Student: What is the starting design, and how does it sit on its target?

The target is a YubB ferredoxin-like domain-containing protein from Sphingomonadales, possibly one domain of it: MADYYTQGSFAFTCSHAEMALIEEAFQASHDLENGDTPSQPTPEFLAAFPPTSPDDPWSGFVTLFDDPEFPSFGVEFEGGNTLDQPGVSTVSMWSMIDFQPAALAALIHRCCQETVRQAPIGFEFGFSCSRARRDGFGGGWCAVFADRIEIETTRQALSLALEGGIL

The starting minibinder has 75 residues: RFFQYLRQAVAALEANPQALRLRVFARTASGRILEMELNAADYWNDPKRFEALFRAHYRRLRDQGAREIVGLIPQ

Predicted structure:
């Protein structure tokens, strides 16, 4: 039986307020995965993830995920202050196995608007497999802008190239 | 819930330290049974890697329509 991996490792800088939103989002993800009711969300979190159902304050947040019933980013996460820039945090996210690019891009888009308005945040990711499966390899990238998210994969680009499309 | 299933998987492996694998059975909404398998050695060598593999396999089972885990069998 083959294991399929999605892999990525990246870092970016953001404000302390943006970092706090990211930390709240990872805590909510963890609590929901654990079957616990998360703490009442902050007003800032509700503004970033407006509920889609008035009865469930988490209903907007879970839409970040392809499977709202399994709201896992699939990454380890570390954040902290940069040594030379008060008011700026450095955020690092990584996984060798279960990296979730679309959910992470959406998280950055919702939590880091002030940062992405000044410059977009981007990252790469890879697909690999424990065996030489024909569908087991590839990669792509995400770019998060203030007004949109762009996600491209090597599989999509190859498909277009083979059909004579312009990449 | 994911962490509840993970705790049960770890408990099963720890109760059966000679097992080479953990077989995981999940049920779809239609009642079909899907199966995945994890290497028990991954837990003993690197529990964080085991958790990440369990997450990835659980996500794949859900993508195939699974709704609940119904069996965790060390062998």
């Amino acid at each position: 039986m083959a294991d399929y991996y999605t892999q990525g490792s990246f870092a970016f800088t953001c404000s302390h307020a943006e970092m706090a939103l990211i930390e709240e989002a990872f805590q909510a993800s963890h609590d929901l995965e654990n079957g616990d009711t998360p703490s009442q969300p902050t007003p800032e979190f509700l503004a970033a993830f407006p509920p889609t159902s008035p009865d469930d304050p988490w209903s907007g947040f879970v839409t970040l995920f392809d499977d709202p019933e399994f709201p896992s980013f699939g990454v380890e996460f570390e954040g902290g202050n940069t040594l030379d820039q008060p008011g700026v945090s450095t955020v690092s996210m990584w996984s060798m196995i279960d990296f979730q690019p679309a959910a992470l891009a959406a998280l950055i888009h919702r939590c880091c608007q002030e940062t992405v308005r000044q410059a977009p945040i981007g990252f790469e990711f890879g697909f690999s497999c424990s065996r030489a499966r024909r569908d087991g390899f590839g990669g792509g990238w995400c770019a998060v802008f203030a007004d949109r998210i762009e996600i491209e994969t090597t599989r999509q680009a190859l498909s277009l190239a083979l059909e004579g499309g312009i990449l | 819930r994911f962490f509840q299933y993970l705790r049960q998987a770890v408990a099963a492996l720890e109760a059966n330290p000679q097992a080479l694998r953990l077989r995981v059975f999940a049920r779809t909404a239609s009642g079909r049974i899907l199966e995945m398998e994890l290497n028990a050695a991954d837990y003993w060598n690197d529990p964080k890697r085991f958790e990440a593999l369990f997450r990835a396999h659980y996500r794949r089972l859900r993508d195939q329509g699974a709704r609940e885990i119904v069996g965790l069998i060390p062998q």

Tutor: The binder's first helix rests against the target's H30, E33 and N34. Its third helix runs along target loops carrying D67, E69, F70, S72, I97 and D98, and reaches the strand residues D3 and Y4. All structures and outcomes here are computed, and none is measured.

Student: The first variant is K48E. In the binder's third helix, K48 forms a salt bridge with the target's E76. What happens?

Tutor: The mutation is predicted to be strongly beneficial and enters the baseline. E48 now sits near a like charge, E76, while the binder's R55 gains packing against D98. These contacts don't readily explain the gain.

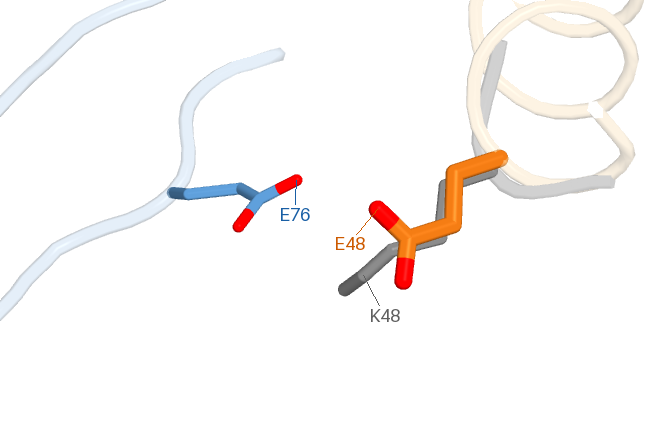
K48E beside E76, with the old side chain gray, the new one orange and target residues blue. Each close-up shows one of several predicted models, with close polar atoms joined by dashes; the text follows the consensus of the predictions, so the two can differ.

Student: What about F3M in the first helix? F3 lies against the target's H30, E33 and N34, and its backbone hydrogen-bonds to E33.

Tutor: It is predicted to be neutral, so F3 stays. Methionine still touches E33 and N34, though the H30 contact goes, as do the backbone bonds from binder positions 2 and 3 to E33. The aromatic ring seems dispensable.

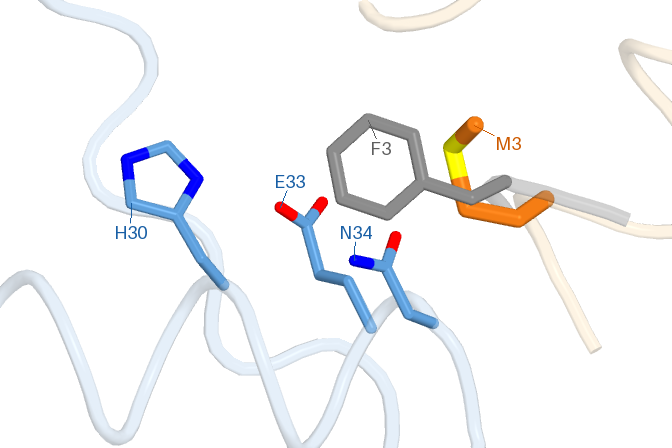
F3M with the target's H30, E33 and N34.

Student: And D63K? The binder's D63, in the third helix, has no stable contact with the target.

Tutor: This one is predicted to be beneficial and joins the baseline. K63 makes no lasting contact either. A positive charge may suit the acidic target at a distance, but that is an inference.

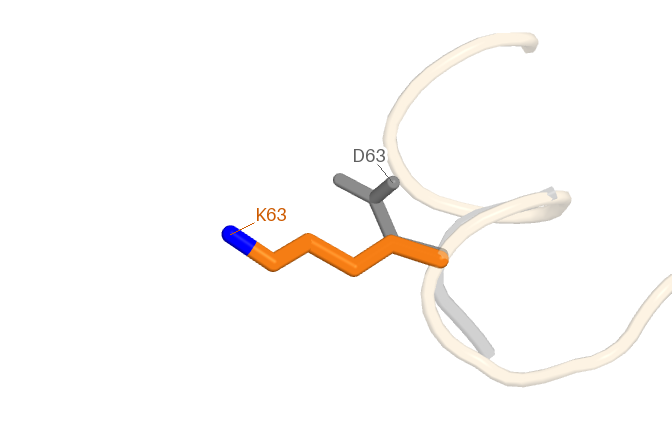
D63K, with no target residue near enough to draw.

Student: Next is R59E. Binder R59, on the same helix, packs against F70 and Q100, hydrogen-bonds to the S72 backbone and forms a salt bridge with D98.

Tutor: The prediction is strongly deleterious, and the binder can no longer be placed reliably. Glutamate would face D98 with a like charge and cannot donate the hydrogen bond.

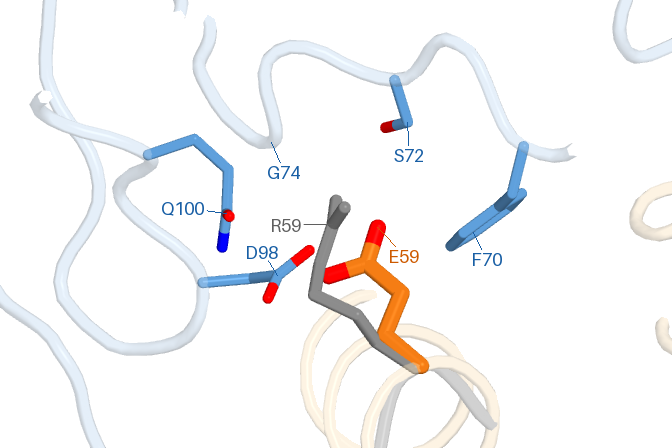
R59E laid onto the earlier pose, with the target's F70, S72, D98 and Q100.

Student: How does R1W fare? At the binder's tip, R1 makes a backbone hydrogen bond with E33.

Tutor: It comes out as predicted neutral and isn't kept. Tryptophan only grazes E33 and G35, and binder R62 stops packing against D67. The side chain at this tip probably matters little.

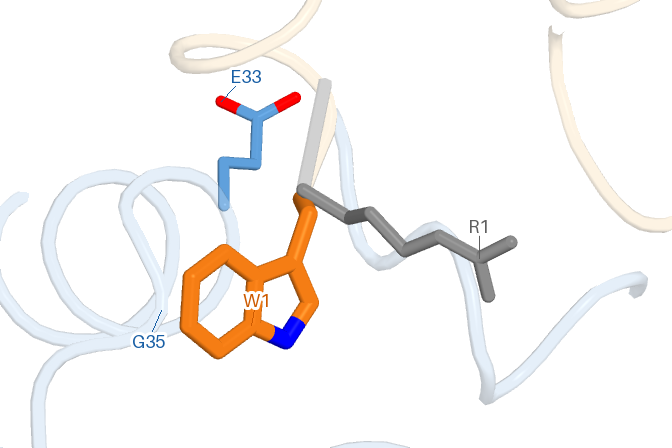
R1W with the target's E33 and G35.

Student: Now R55H with R60M, both in the third helix. R55 has a salt bridge to E33, a hydrogen bond to S72 and packing against F70 and D98. R60 rests on the target's Y4.

Tutor: Together they are predicted to be strongly deleterious. H55 hydrogen-bonds to E33, S72 and D98 and still meets F70, but the salt bridge is gone, and M60 loses Y4. Removing positive charge from this acidic interface may be costly, though neither mutation can be blamed alone.

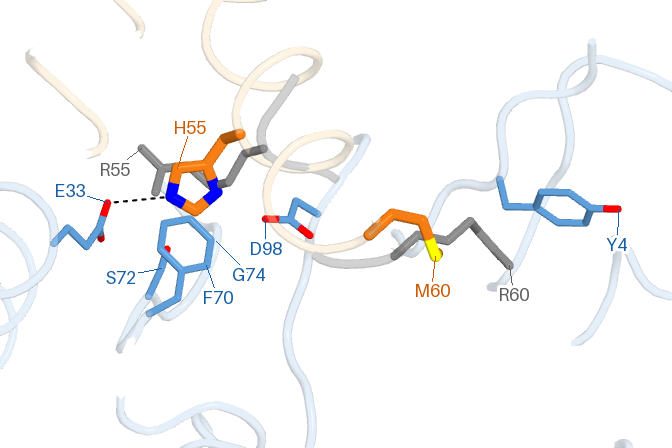
R55H and R60M with the target's Y4, E33, F70, S72 and D98.

Student: What about F3L with R59Y? F3 touches H30, E33 and N34, while R59 engages F70, S72, D98 and Q100.

Tutor: The pair is predicted to be strongly deleterious, with no dependable binding arrangement. Tyrosine cannot form the D98 salt bridge, and position 3 tolerated methionine, so R59Y is the likelier cause, although it isn't isolated.

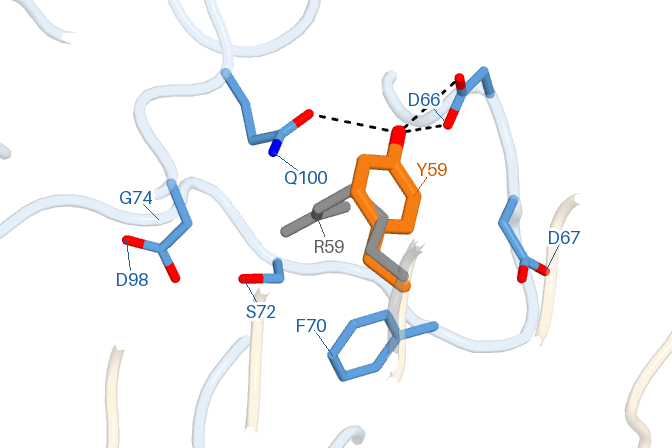
R59Y with the target's D67, F70, S72, D98 and Q100.

Student: And R62N? Late in the third helix, R62 packs against D67 and F70 and forms salt bridges with D67 and E69.

Tutor: A strongly deleterious effect is predicted, and the binder's placement becomes uncertain. Asparagine is short and uncharged, presumably a poor partner for that acidic loop.

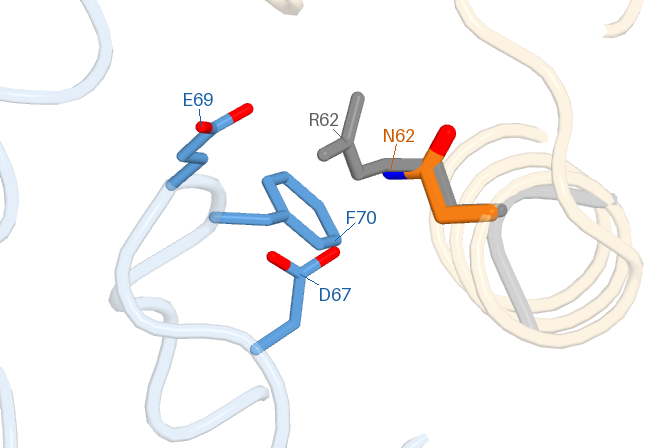
R62N laid onto the earlier pose, with the target's D67, E69 and F70.

Student: Then A52Q with R55Y. Binder A52 lies against I97, and R55 contacts E33, F70, S72 and D98.

Tutor: This variant is predicted to be strongly deleterious. Q52 still touches I97, but Y55 keeps only F70, and the binder's Y58 and R62 both lose their packing on F70. Losing the arginine's polar network is a plausible cause, though Q52 may contribute.

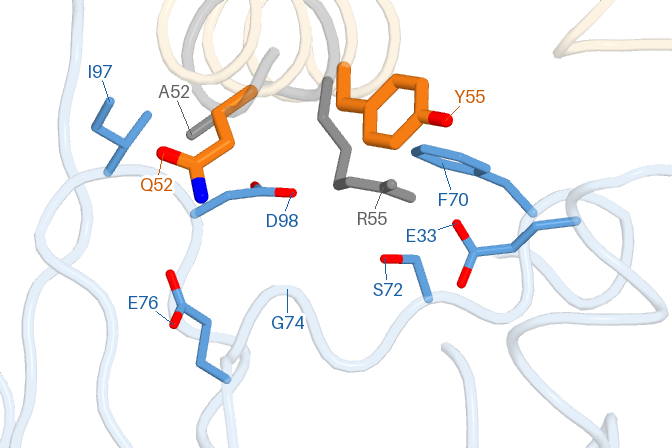
A52Q and R55Y with the target's E33, F70, S72, I97 and D98.

Student: What about A56N with H57K? Midway along the third helix, A56 touches D98, and H57 packs against and hydrogen-bonds to the target's D3.

Tutor: The combination is predicted to be beneficial, and both enter the baseline. N56 packs against I97 and D98, hydrogen-bonding to the I97 backbone and to D98. K57 forms a salt bridge with D3. Each seems to suit its polar surroundings, but the credit can't be divided.

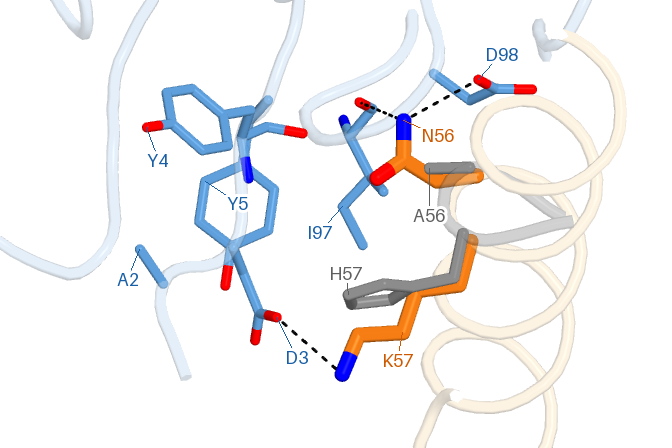
A56N and H57K with the target's D3, Y4, I97 and D98.

Student: How about R59L? In this baseline, R59 also hydrogen-bonds to the S72 side chain, alongside its earlier contacts.

Tutor: Leucine is predicted to be strongly deleterious, leaving no trustworthy pose. It might pack against F70, but offers nothing polar to S72 or D98.

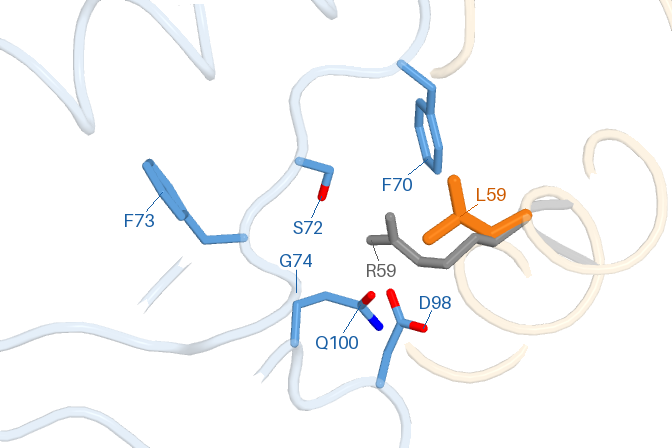
R59L laid onto the earlier pose, with the target's F70, S72, D98 and Q100.

Student: And K57P, where the binder's lysine pairs with D3?

Tutor: The predicted effect is strongly deleterious, with the binding mode unresolved. Proline removes the charge and probably distorts the helix that carries most of the interface.

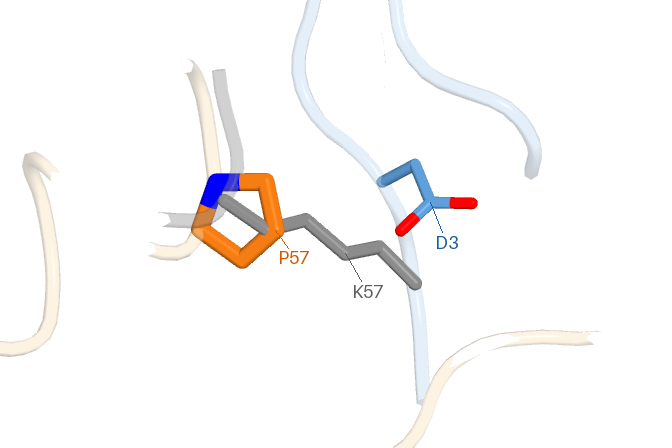
K57P with the target's D3.

Student: Next is R62Q, replacing the arginine that bridges to D67 and E69 and leans on F70.

Tutor: It is predicted to be strongly deleterious. Glutamine hydrogen-bonds to D67 and still touches F70, but the salt bridges vanish, and binder R59 loses a hydrogen bond to S72. Taken with R62N, this suggests a neutral amide cannot replace the charge.

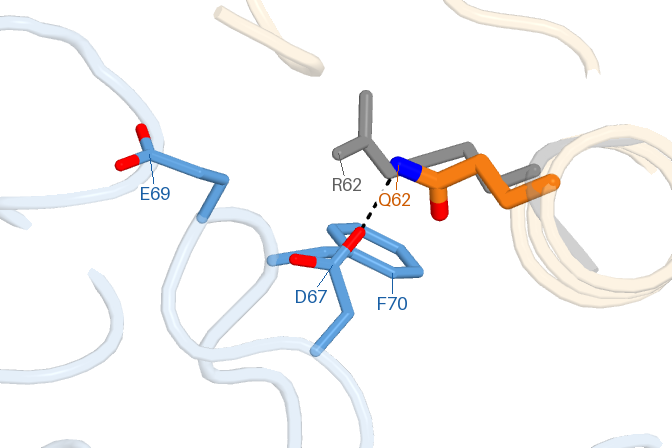
R62Q with the target's D67, E69 and F70.

Student: What does K57R do at that salt bridge to D3?

Tutor: The swap is predicted to be neutral, so lysine stays. Arginine keeps the bridge and adds packing against the target's M1. Either positive side chain appears to serve.

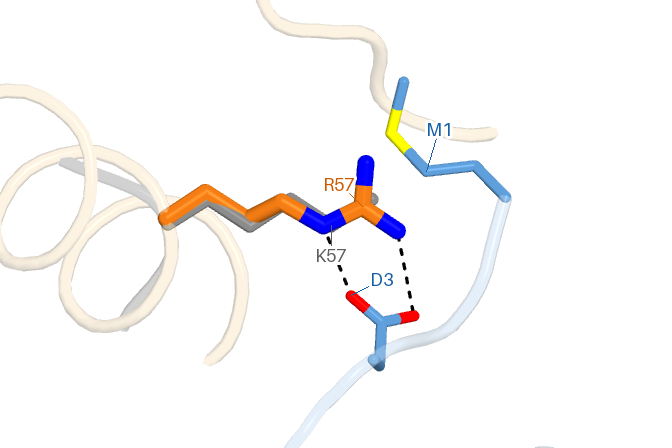
K57R with the target's M1 and D3.

Student: And R59K, at the position contacting F70, S72, D98 and Q100?

Tutor: Lysine is predicted to be strongly deleterious, and no reliable pose emerges. Charge alone is apparently insufficient. Arginine's flat guanidinium group can donate hydrogen bonds in several directions, which probably lets it hold S72 and D98 together.

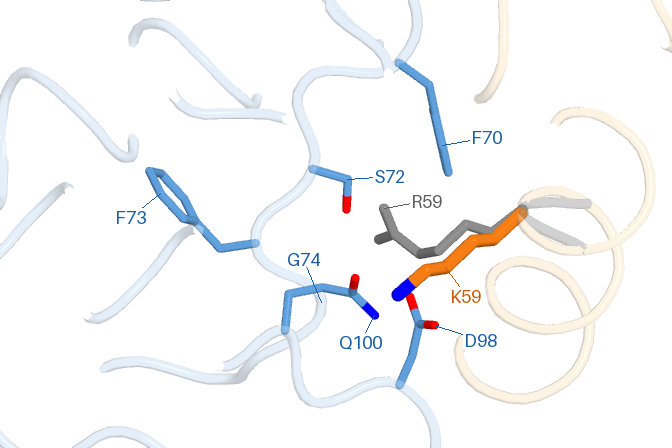
R59K laid onto the earlier pose, with the target's F70, S72, D98 and Q100.

Student: What about A52G with L53D? Both binder residues pack against I97.

Tutor: They are predicted to be deleterious. G52 only brushes I97 and D98, and D53 scarcely reaches Y5 and I97. Binder R59 also loses a hydrogen bond to S72, and R62 its F70 packing. The pair likely strips nonpolar cover from I97, and glycine may loosen the helix.

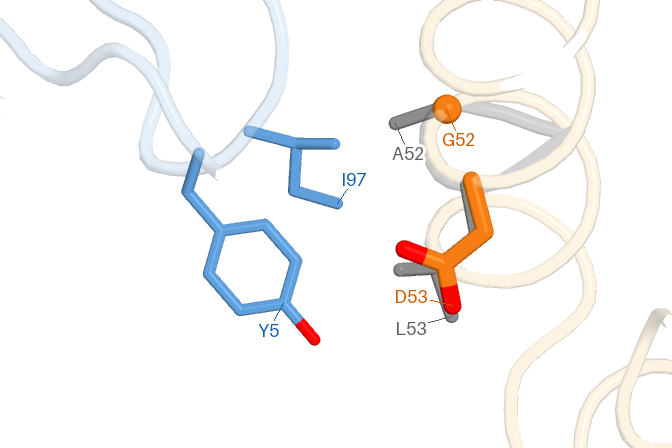
A52G and L53D with the target's Y5 and I97.

Student: And R59F, replacing the arginine that packs against F70 and Q100 and bonds to S72 and D98?

Tutor: The prediction is strongly deleterious, with no settled placement. A ring could in principle stack on F70, but would leave S72 and D98 without their partner.

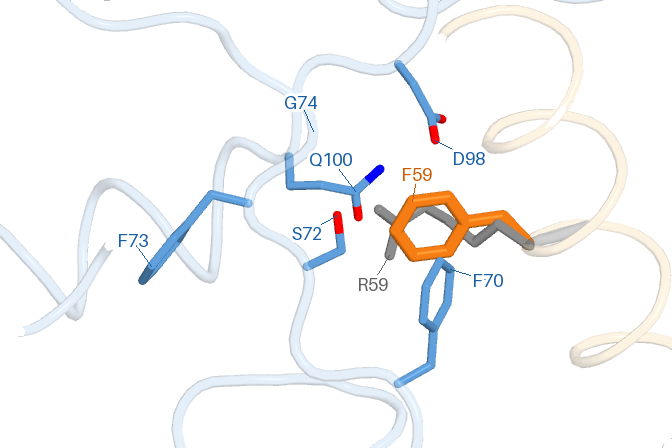
R59F laid onto the earlier pose, with the target's F70, S72, D98 and Q100.

Student: Which design comes out best overall?

Tutor: The one carrying K48E, A56N, H57K and D63K. It is predicted to be much better than the start, with a confidently modelled interface.

Its sequence is: RFFQYLRQAVAALEANPQALRLRVFARTASGRILEMELNAADYWNDPERFEALFRNKYRRLRKQGAREIVGLIPQ

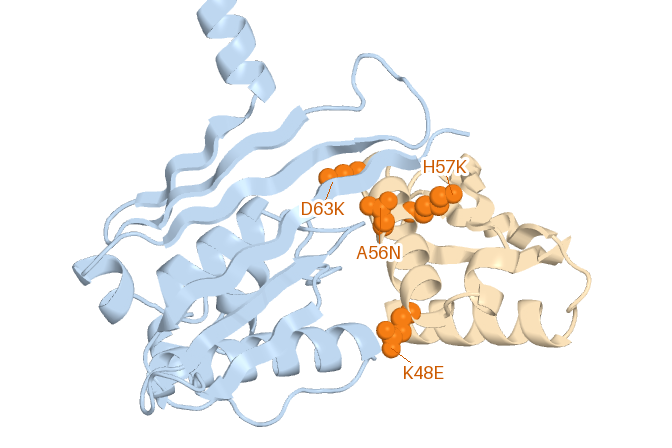
The final complex, with the target pale blue, the binder pale orange and the changed side chains as orange spheres.

Student: So what does this target want from a binder?

Tutor: The predictions favor a helix presenting positive side chains to the target's acidic residues. Binder position 59 calls for arginine specifically, linking S72 and D98 beside F70. Arginine is also favored at 62, facing D67 and E69, and probably at 55, facing E33. Position 57 takes lysine or arginine against D3, with asparagine beside it at 56 bonding to I97 and D98. Alanine and leucine at 52 and 53 appear to suit I97.

Positions 1 and 3 show some tolerance, while E48 and K63 are favored for reasons their contacts leave unclear. The predictions argue against replacing R59, even with lysine, putting neutral amides at 62, thinning the packing around I97, or placing proline in the third helix.